# Mutating a minibinder against anaerobic ribonucleoside-triphosphate reductase-activating protein

The target is the anaerobic ribonucleoside-triphosphate reductase-activating protein from Bacteroidales.

Target sequence: MSNILYVAKIVSSTSVDGVGLRNSLYVSGCNFHCPGCHNKEWWPLESGQEMTIEEVYAALNVDDFNISILGGEPLVQYPAILELCRSIKERTDKTIWIWTGYEMAQVKSLFNDLIKYVDVIVDGVFKENLRDATLPFRGSKNQRIYEIVHNPEIRITDISDRFD

Starting binder sequence: MYLMIRDKELGIFAILYQNESDKNEVILMLFYKGDEIAAIPVKDEEDFNKVLEEFKKFAEKNGVDIEDIEEVIKPLKEEFKKMIQ

The predicted pose of the binder on its target:
Amino acid sequence: MSNILYVAKIVSSTSVDGVGLRNSLYVSGCNFHCPGCHNKEWWPLESGQEMTIEEVYAALNVDDFNISILGGEPLVQYPAILELCRSIKERTDKTIWIWTGYEMAQVKSLFNDLIKYVDVIVDGVFKENLRDATLPFRGSKNQRIYEIVHNPEIRITDISDRFD
Amino acid sequence: MYLMIRDKELGIFAILYQNESDKNEVILMLFYKGDEIAAIPVKDEEDFNKVLEEFKKFAEKNGVDIEDIEEVIKPLKEEFKKMIQ
Repeated sequence: MSNILYVAKIVSSTSVDGVGLRNSLYVSGCNFHCPGCHNKEWWPLESGQEMTIEEVYAALNVDDFNISILGGEPLVQYPAILELCRSIKERTDKTIWIWTGYEMAQVKSLFNDLIKYVDVIVDGVFKENLRDATLPFRGSKNQRIYEIVHNPEIRITDISDRFD
Repeated sequence: MYLMIRDKELGIFAILYQNESDKNEVILMLFYKGDEIAAIPVKDEEDFNKVLEEFKKFAEKNGVDIEDIEEVIKPLKEEFKKMIQ
């Protein structure tokens, strides 16, 4: 199958999905099924619209704003997400933030190529018993924000405390 | 290289992908009705077949006909062989 992504919605100019105004891709499909999840309607992959990677790129690249990827679980659709991220990085100077229920150790072992193409990873499942509505860009205290610097070498730093 | 397979009727979604940075790293992901059954690196055909046999047993236990399971996973086996050659 050529380059299809299942998409719940795309939102332009949002202030809540990372630093500054960003254009957000919300994917459908989620394998974690967290208690208290706000997006249960997106758990089925079929709840999303099928879009080509080029269609998604065009919908995200409508202005100078940077890109956020979240929704259900983006890494359920990892090859398509990777291709989208690569396309954004090859064709623009935009930064990419991605939210995943996987933890950074799992990202490094299962999804290592993603690290080459994204600037920030917010990791960890939503945990209702650790909910904290005061946390910027996160729903629960277990989640961490990792900055990825690519030059001269890849360096990953936990920057969660910068947003207090 | 990668392959993504979806069988909507059976509720099976499968991903096989080969790491760009290390061609010997192949990741197999298997989902049944949205639940993650496996997300694991597979290093050779023996590991790959072991994971698939476990998945087939799981799906059969949940009422999926083994012949239907075999048809879904056949392209995964073919693609994996290409990846490790």

All structures and effects on binding described here are inferred by computation, not observed in experiments.

## The loop near target Asp113 and the strand near Val76

Binder Asn19 sits in a loop and only grazes target Asn112 and Asp113. What does the extra reach of Asn19→Gln do? The mutant is level with the starting design in silico, so the start remains the current lead. Gln19 hydrogen-bonds to the backbone of target Leu110, but an exposed bond that must compete with water may be worth little.

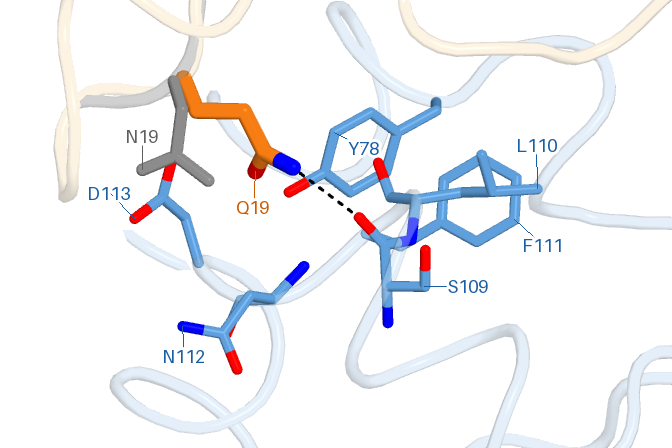
Asn19→Gln near target Leu110, Asn112 and Asp113, with the old side chain gray, the new one orange and target residues blue. Dashes in these pictures mark polar contacts in a single prediction; some don't hold up in repeat predictions, and the text doesn't count them.

On the binder's second strand, Phe13 rests against target Leu45 and Val76. How does Phe13→Leu fare? It ties with the current lead in silico and is not kept. Leu13 hardly reaches either partner, which suggests that the ring's packing is not essential.

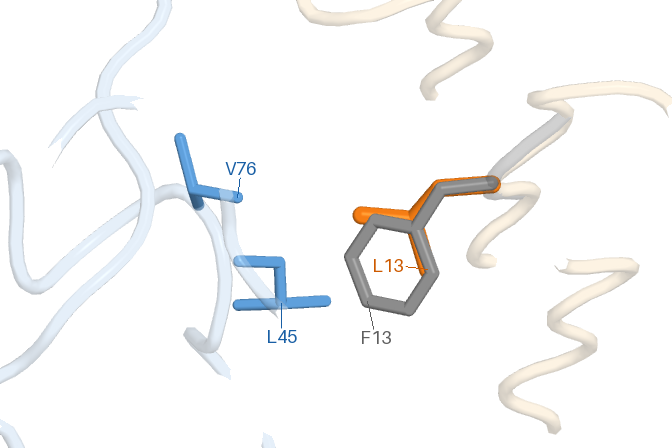
Phe13→Leu beside target Leu45 and Val76.

Binder loop residue Glu20 forms salt bridges with target Arg86 and Lys116 and hydrogen-bonds to Tyr117, but also lies against the like-charged Asp113. What happens when Glu20→Lys reverses the charge? This mutant underperforms the current lead in silico. Lys20 keeps only packing against Asp113, and the lost salt bridges probably outweigh any relief from repulsion.

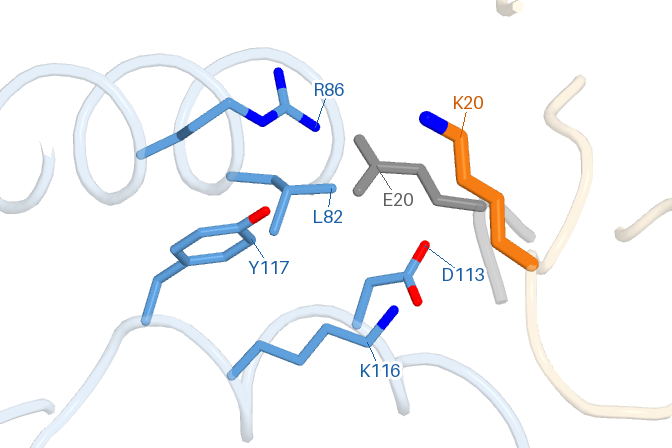
Glu20→Lys among target Arg86, Asp113, Lys116 and Tyr117.

## Around target Pro79, Val76 and Asp113

Tyr2, on the binder's first strand, lies against target Pro79 and hydrogen-bonds to Asn3. How does Tyr2→Lys compare? In silico it underperforms the current lead, and no reliable bound arrangement emerges. A flexible, charged chain is probably a poor substitute for a flat ring against proline.

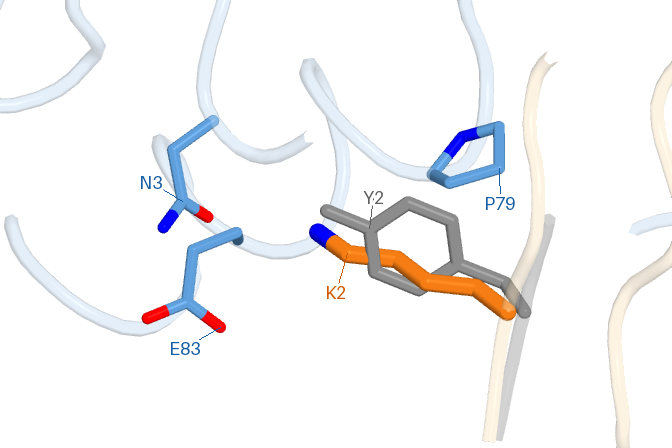
Tyr2→Lys near target Asn3, Pro79 and Glu83.

Binder Phe31, on the third strand, covers target Asn31 and Val76. What comes of Phe31→Glu? The mutant underperforms the current lead by a wide margin in silico. Its placement on the target is uncertain, but the likely problem is a charge set against the nonpolar valine, where shedding water is costly.

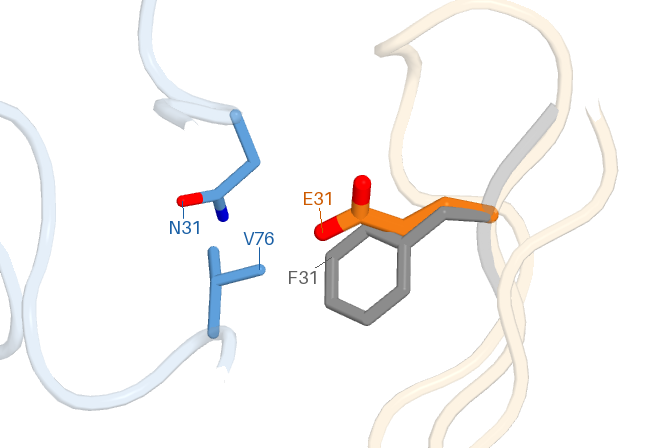
Phe31→Glu, overlaid on the earlier design's pose, with target Asn31 and Val76.

Binder loop residue Ser21 hydrogen-bonds to target Asp113 and Lys116. What does the bulk of Ser21→Trp do? In silico, performance is essentially unchanged, and serine stays. Trp21 makes backbone hydrogen bonds with target Asn112 and Asp113 and leans on Asn112, Ile115, Lys116 and Ile154. Meanwhile, binder Glu20 loses its links to target Lys116 and Tyr117, so gains and losses may cancel.

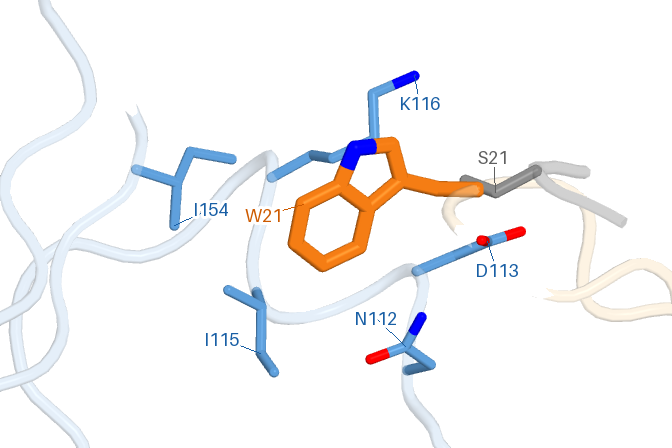
Ser21→Trp among target Asn112, Asp113, Ile115, Lys116 and Ile154.

Tyr17, on the binder's second strand, packs against target Tyr78 and Pro79. Can leucine stand in, as Tyr17→Leu? This mutant heavily underperforms the current lead in silico and cannot be placed on the target with confidence. Nonpolar character alone seems insufficient here, perhaps because leucine lacks tyrosine's reach and flat face.

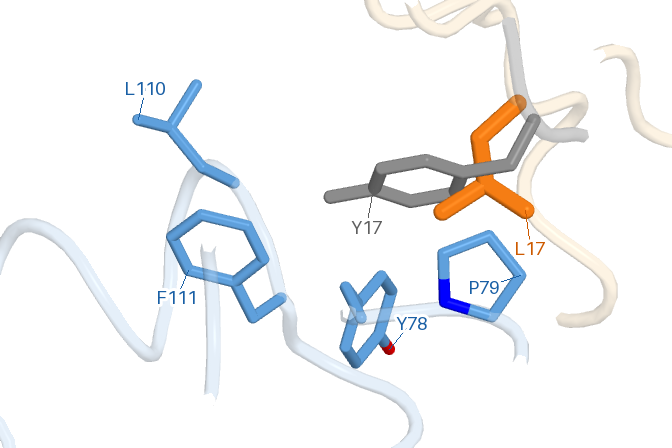
Tyr17→Leu beside target Tyr78 and Pro79.

Binder Tyr2 still meets target Asn3 and Pro79. What about a larger ring, Tyr2→Trp? The mutant outperforms the current lead in silico and takes its place. Trp2 gives up the hydrogen bond to Asn3 but spreads over target Ser2, Ile53, Pro79 and Ala80. Covering more of this largely nonpolar patch probably accounts for the gain.

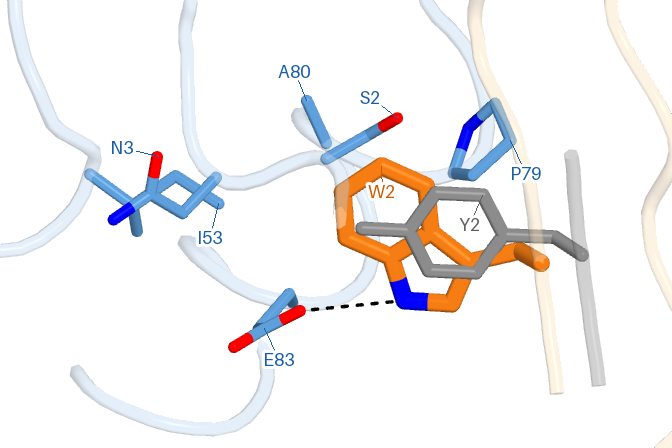
Tyr2→Trp with target Ser2, Asn3, Ile53, Pro79 and Ala80.

In the new lead, binder Ser21 hydrogen-bonds to target Asp113. How is the negative charge of Ser21→Asp received? It underperforms the current lead in silico. Asp21 gains a salt bridge with target Lys116 but sits close to Asp113, and repulsion between the two acids plausibly dominates.

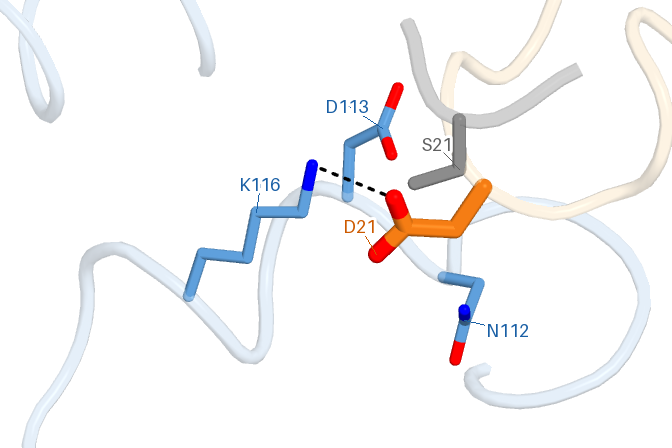
Ser21→Asp near target Asp113 and Lys116.

Binder Trp2 now spans target Ser2, Ile53, Pro79 and Ala80. What follows from Trp2→Met, which is nonpolar but flexible? In silico the mutant underperforms the current lead severely. Met2 touches only Pro79, and binder Met4 and Tyr17 also lose packing nearby. Together with the lysine result, this points to a need for a broad aromatic face.

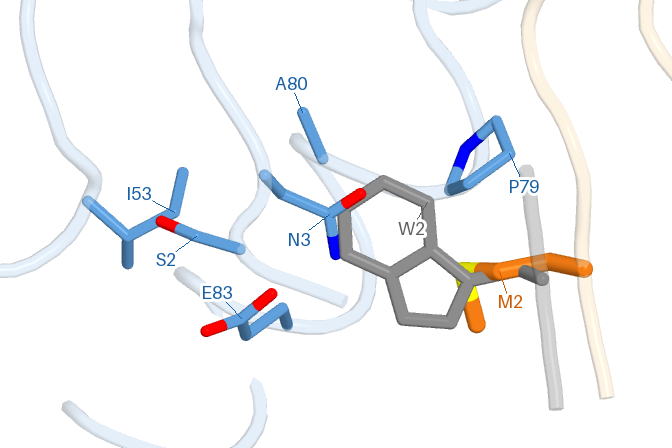
Trp2→Met with target Ser2, Ile53, Pro79 and Ala80.

## The flanks at target Glu46 and Leu110

Binder Lys8, in the loop after the first strand, lies against target Glu46. Where does Lys8→Pro leave the design? It underperforms the current lead in silico. Pro8 makes no lasting contact with the target, and binder Arg6 also loses its packing on target Glu46. Removing a positive charge near an acid could be responsible, as could constraining the loop.

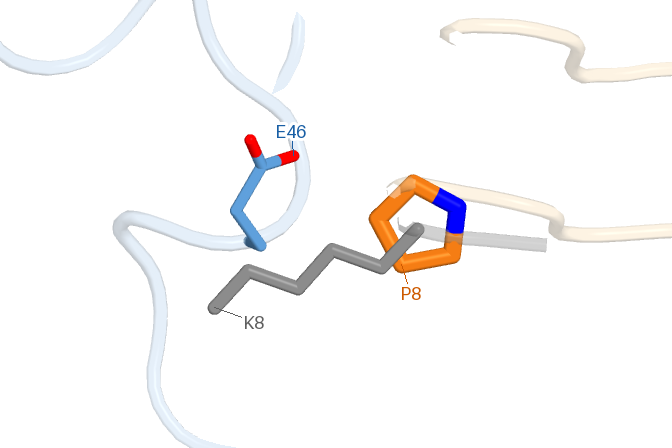
Lys8→Pro near target Glu46.

On the binder's fourth strand, Ile40 just brushes target Leu110. Does trimming one carbon with Ile40→Val matter? The mutant matches the current lead in silico and is not adopted. Val40 is equally marginal to the interface, so there is probably little to gain or lose.

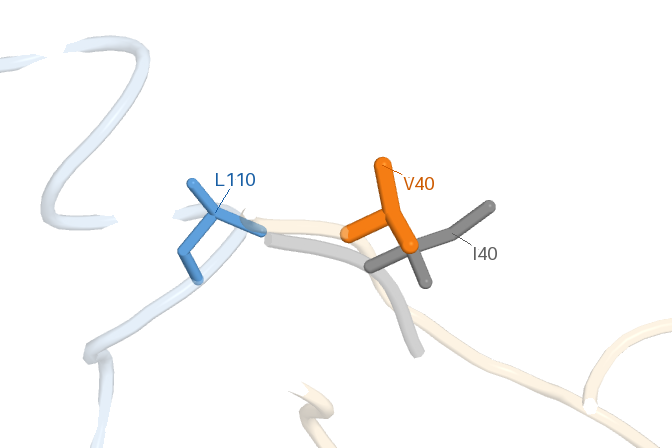
Ile40→Val near target Leu110.

Arg6, on the binder's first strand, packs against target Tyr6 and Glu46. What is the effect of trading its charge for a ring with Arg6→Phe? This mutant outperforms in silico and becomes the current lead. Phe6 keeps both contacts and adds target Leu45. Arginine's salt bridges in the starting design are already absent from the Trp2 design, so the site may be better used for nonpolar packing.

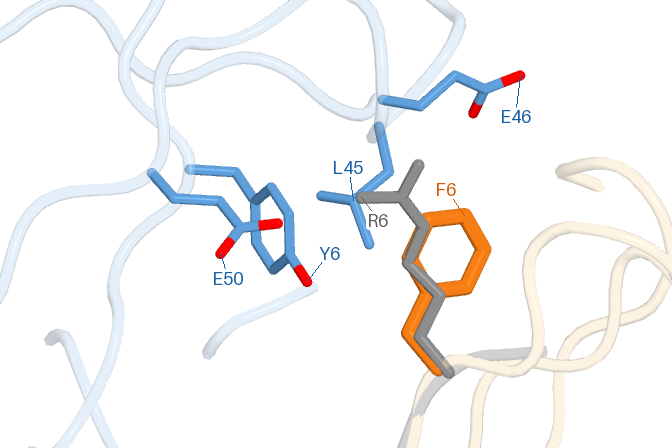
Arg6→Phe among target Tyr6, Leu45, Glu46 and Glu50.

## The binder's strands opposite target Pro79 and Asn31

Binder Met4, on the first strand, packs against target Gln77 and Pro79, while binder Glu36, on the fourth, hydrogen-bonds to target Asn31 and Tyr102. How do Met4→Gln and Glu36→Gln fare together? The double mutant outperforms the current lead in silico, and both mutations are carried forward. Gln4 hydrogen-bonds to the backbone of target Ile4, and its own backbone pairs with that of Met1. Gln36 keeps both of its bonds without the charge. Either mutation could be responsible, since neither is tested alone.

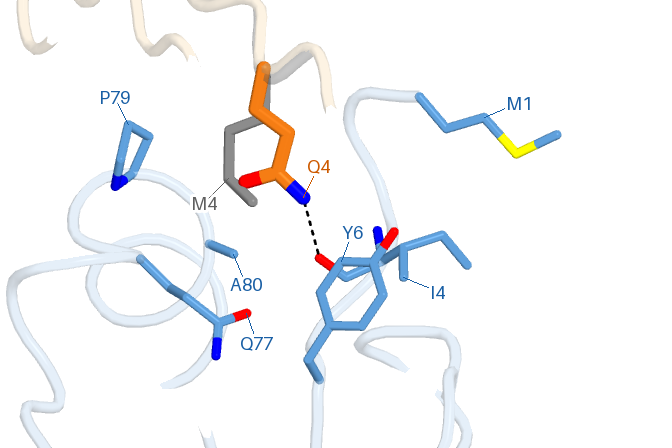
Met4→Gln with target Met1, Ile4, Gln77 and Pro79.

Binder Gln36 now holds the hydrogen bonds to target Asn31 and Tyr102. What does Gln36→Phe bring? In silico the mutant underperforms the current lead by a long way. Phe36 rests on Asn31 but can form neither bond. Glutamate and glutamine both make them, so this site appears to need a polar partner.

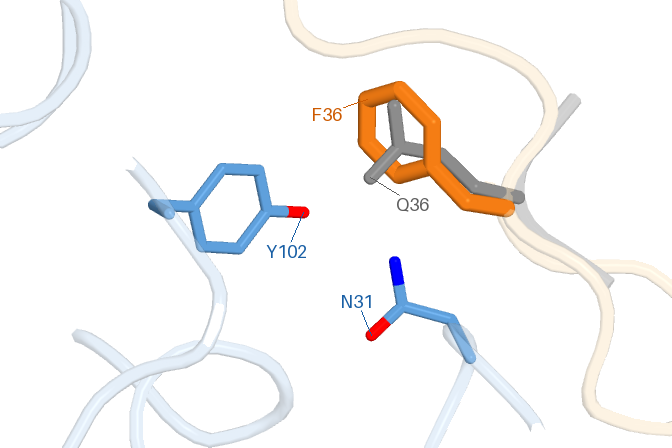
Gln36→Phe beside target Asn31 and Tyr102.

Ile15, on the binder's second strand, touches target Gln77 and Pro79. How does the smaller, more polar residue of Ile15→Thr perform? It outperforms the current lead in silico and replaces it. Thr15 packs only against Pro79, while binder Trp2 gains contact with target Glu83. A smaller residue may let the surfaces settle differently, though the contacts do not clearly explain the improvement.

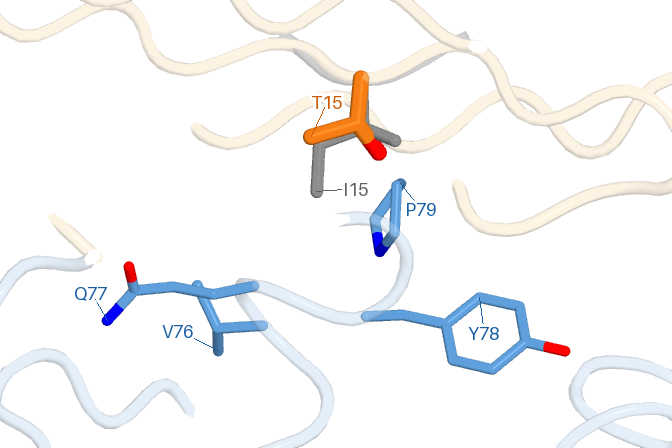
Ile15→Thr near target Gln77 and Pro79.

## The loop facing target Arg86 and Lys116

Binder Glu20 still pairs with target Arg86 and Lys116 and hydrogen-bonds to Tyr117, close to Asp113. What if Glu20→Ala simply removes the charge? The mutant underperforms the current lead in silico. Ala20 only skims Asp113, and binder Tyr17 loses its contacts with target Leu82 and Asp113. With lysine and alanine both falling short, the glutamate's network seems worth the nearby like charge.

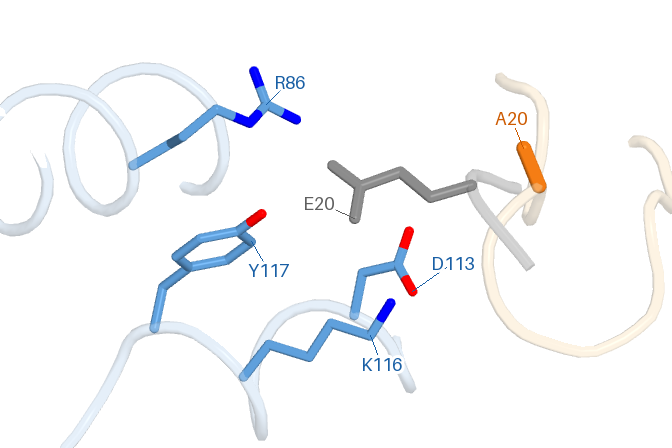
Glu20→Ala among target Arg86, Asp113, Lys116 and Tyr117.

By this stage, binder Ser21 makes only glancing contact with target Asp113 and Lys116. What does Ser21→Asn change? The two designs run even in silico, and serine is retained. Asn21 hydrogen-bonds to Lys116 without apparent benefit. That this neutral residue is tolerated, like tryptophan, supports charge as the reason for aspartate's penalty.

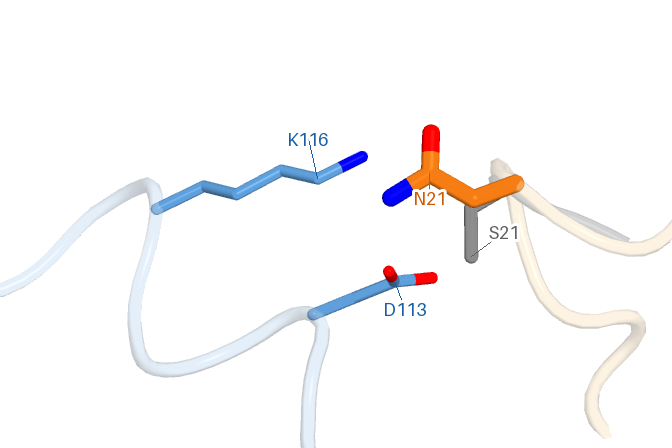
Ser21→Asn near target Asp113 and Lys116.

## The interface as a whole

The best design carries Tyr2→Trp, Met4→Gln, Arg6→Phe, Ile15→Thr and Glu36→Gln. It far outperforms the starting design in silico, and its interface is predicted with confidence.

Final binder sequence: MWLQIFDKELGIFATLYQNESDKNEVILMLFYKGDQIAAIPVKDEEDFNKVLEEFKKFAEKNGVDIEDIEEVIKPLKEEFKKMIQ

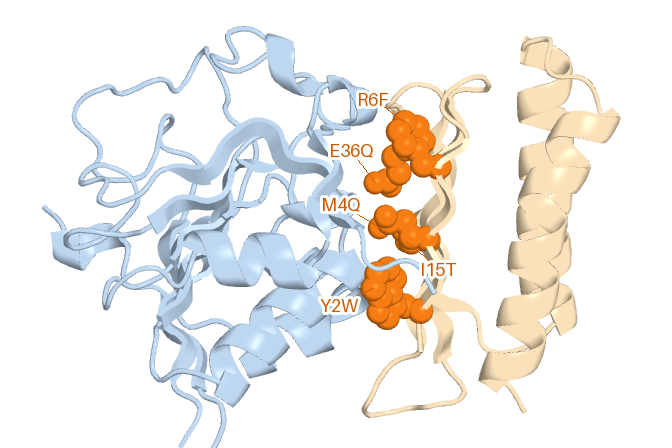
The final complex, with the target pale blue, the binder pale orange and the side chains that differ from the start shown as orange spheres.

The predictions favor aromatic side chains over the target's nonpolar patches. Binder Trp2 covers target Ile53, Pro79 and Ala80, binder Tyr17 meets target Tyr78 and Pro79, and binder Phe31 covers target Val76. A further ring at binder position 6 suits target Tyr6 and Leu45, whereas position 13 accepts leucine.

They also favor well-matched polar partners: glutamate at binder position 20 for target Arg86, Lys116 and Tyr117, and a hydrogen-bonding side chain at position 36 for target Asn31 and Tyr102. Threonine is preferred to isoleucine at binder position 15, and lysine to proline at 8. Gln4 reaches the target's backbone, although its benefit cannot be separated from that of Gln36. Binder positions 19 and 40 tolerate the conservative changes tried, and 21 accepts neutral residues of very different sizes.

On the binder, the predictions advise against replacing the rings at 2, 17 or 31 with aliphatic or charged chains, removing the acid at 20, putting a nonpolar ring at 36, or adding an acid at 21 beside target Asp113.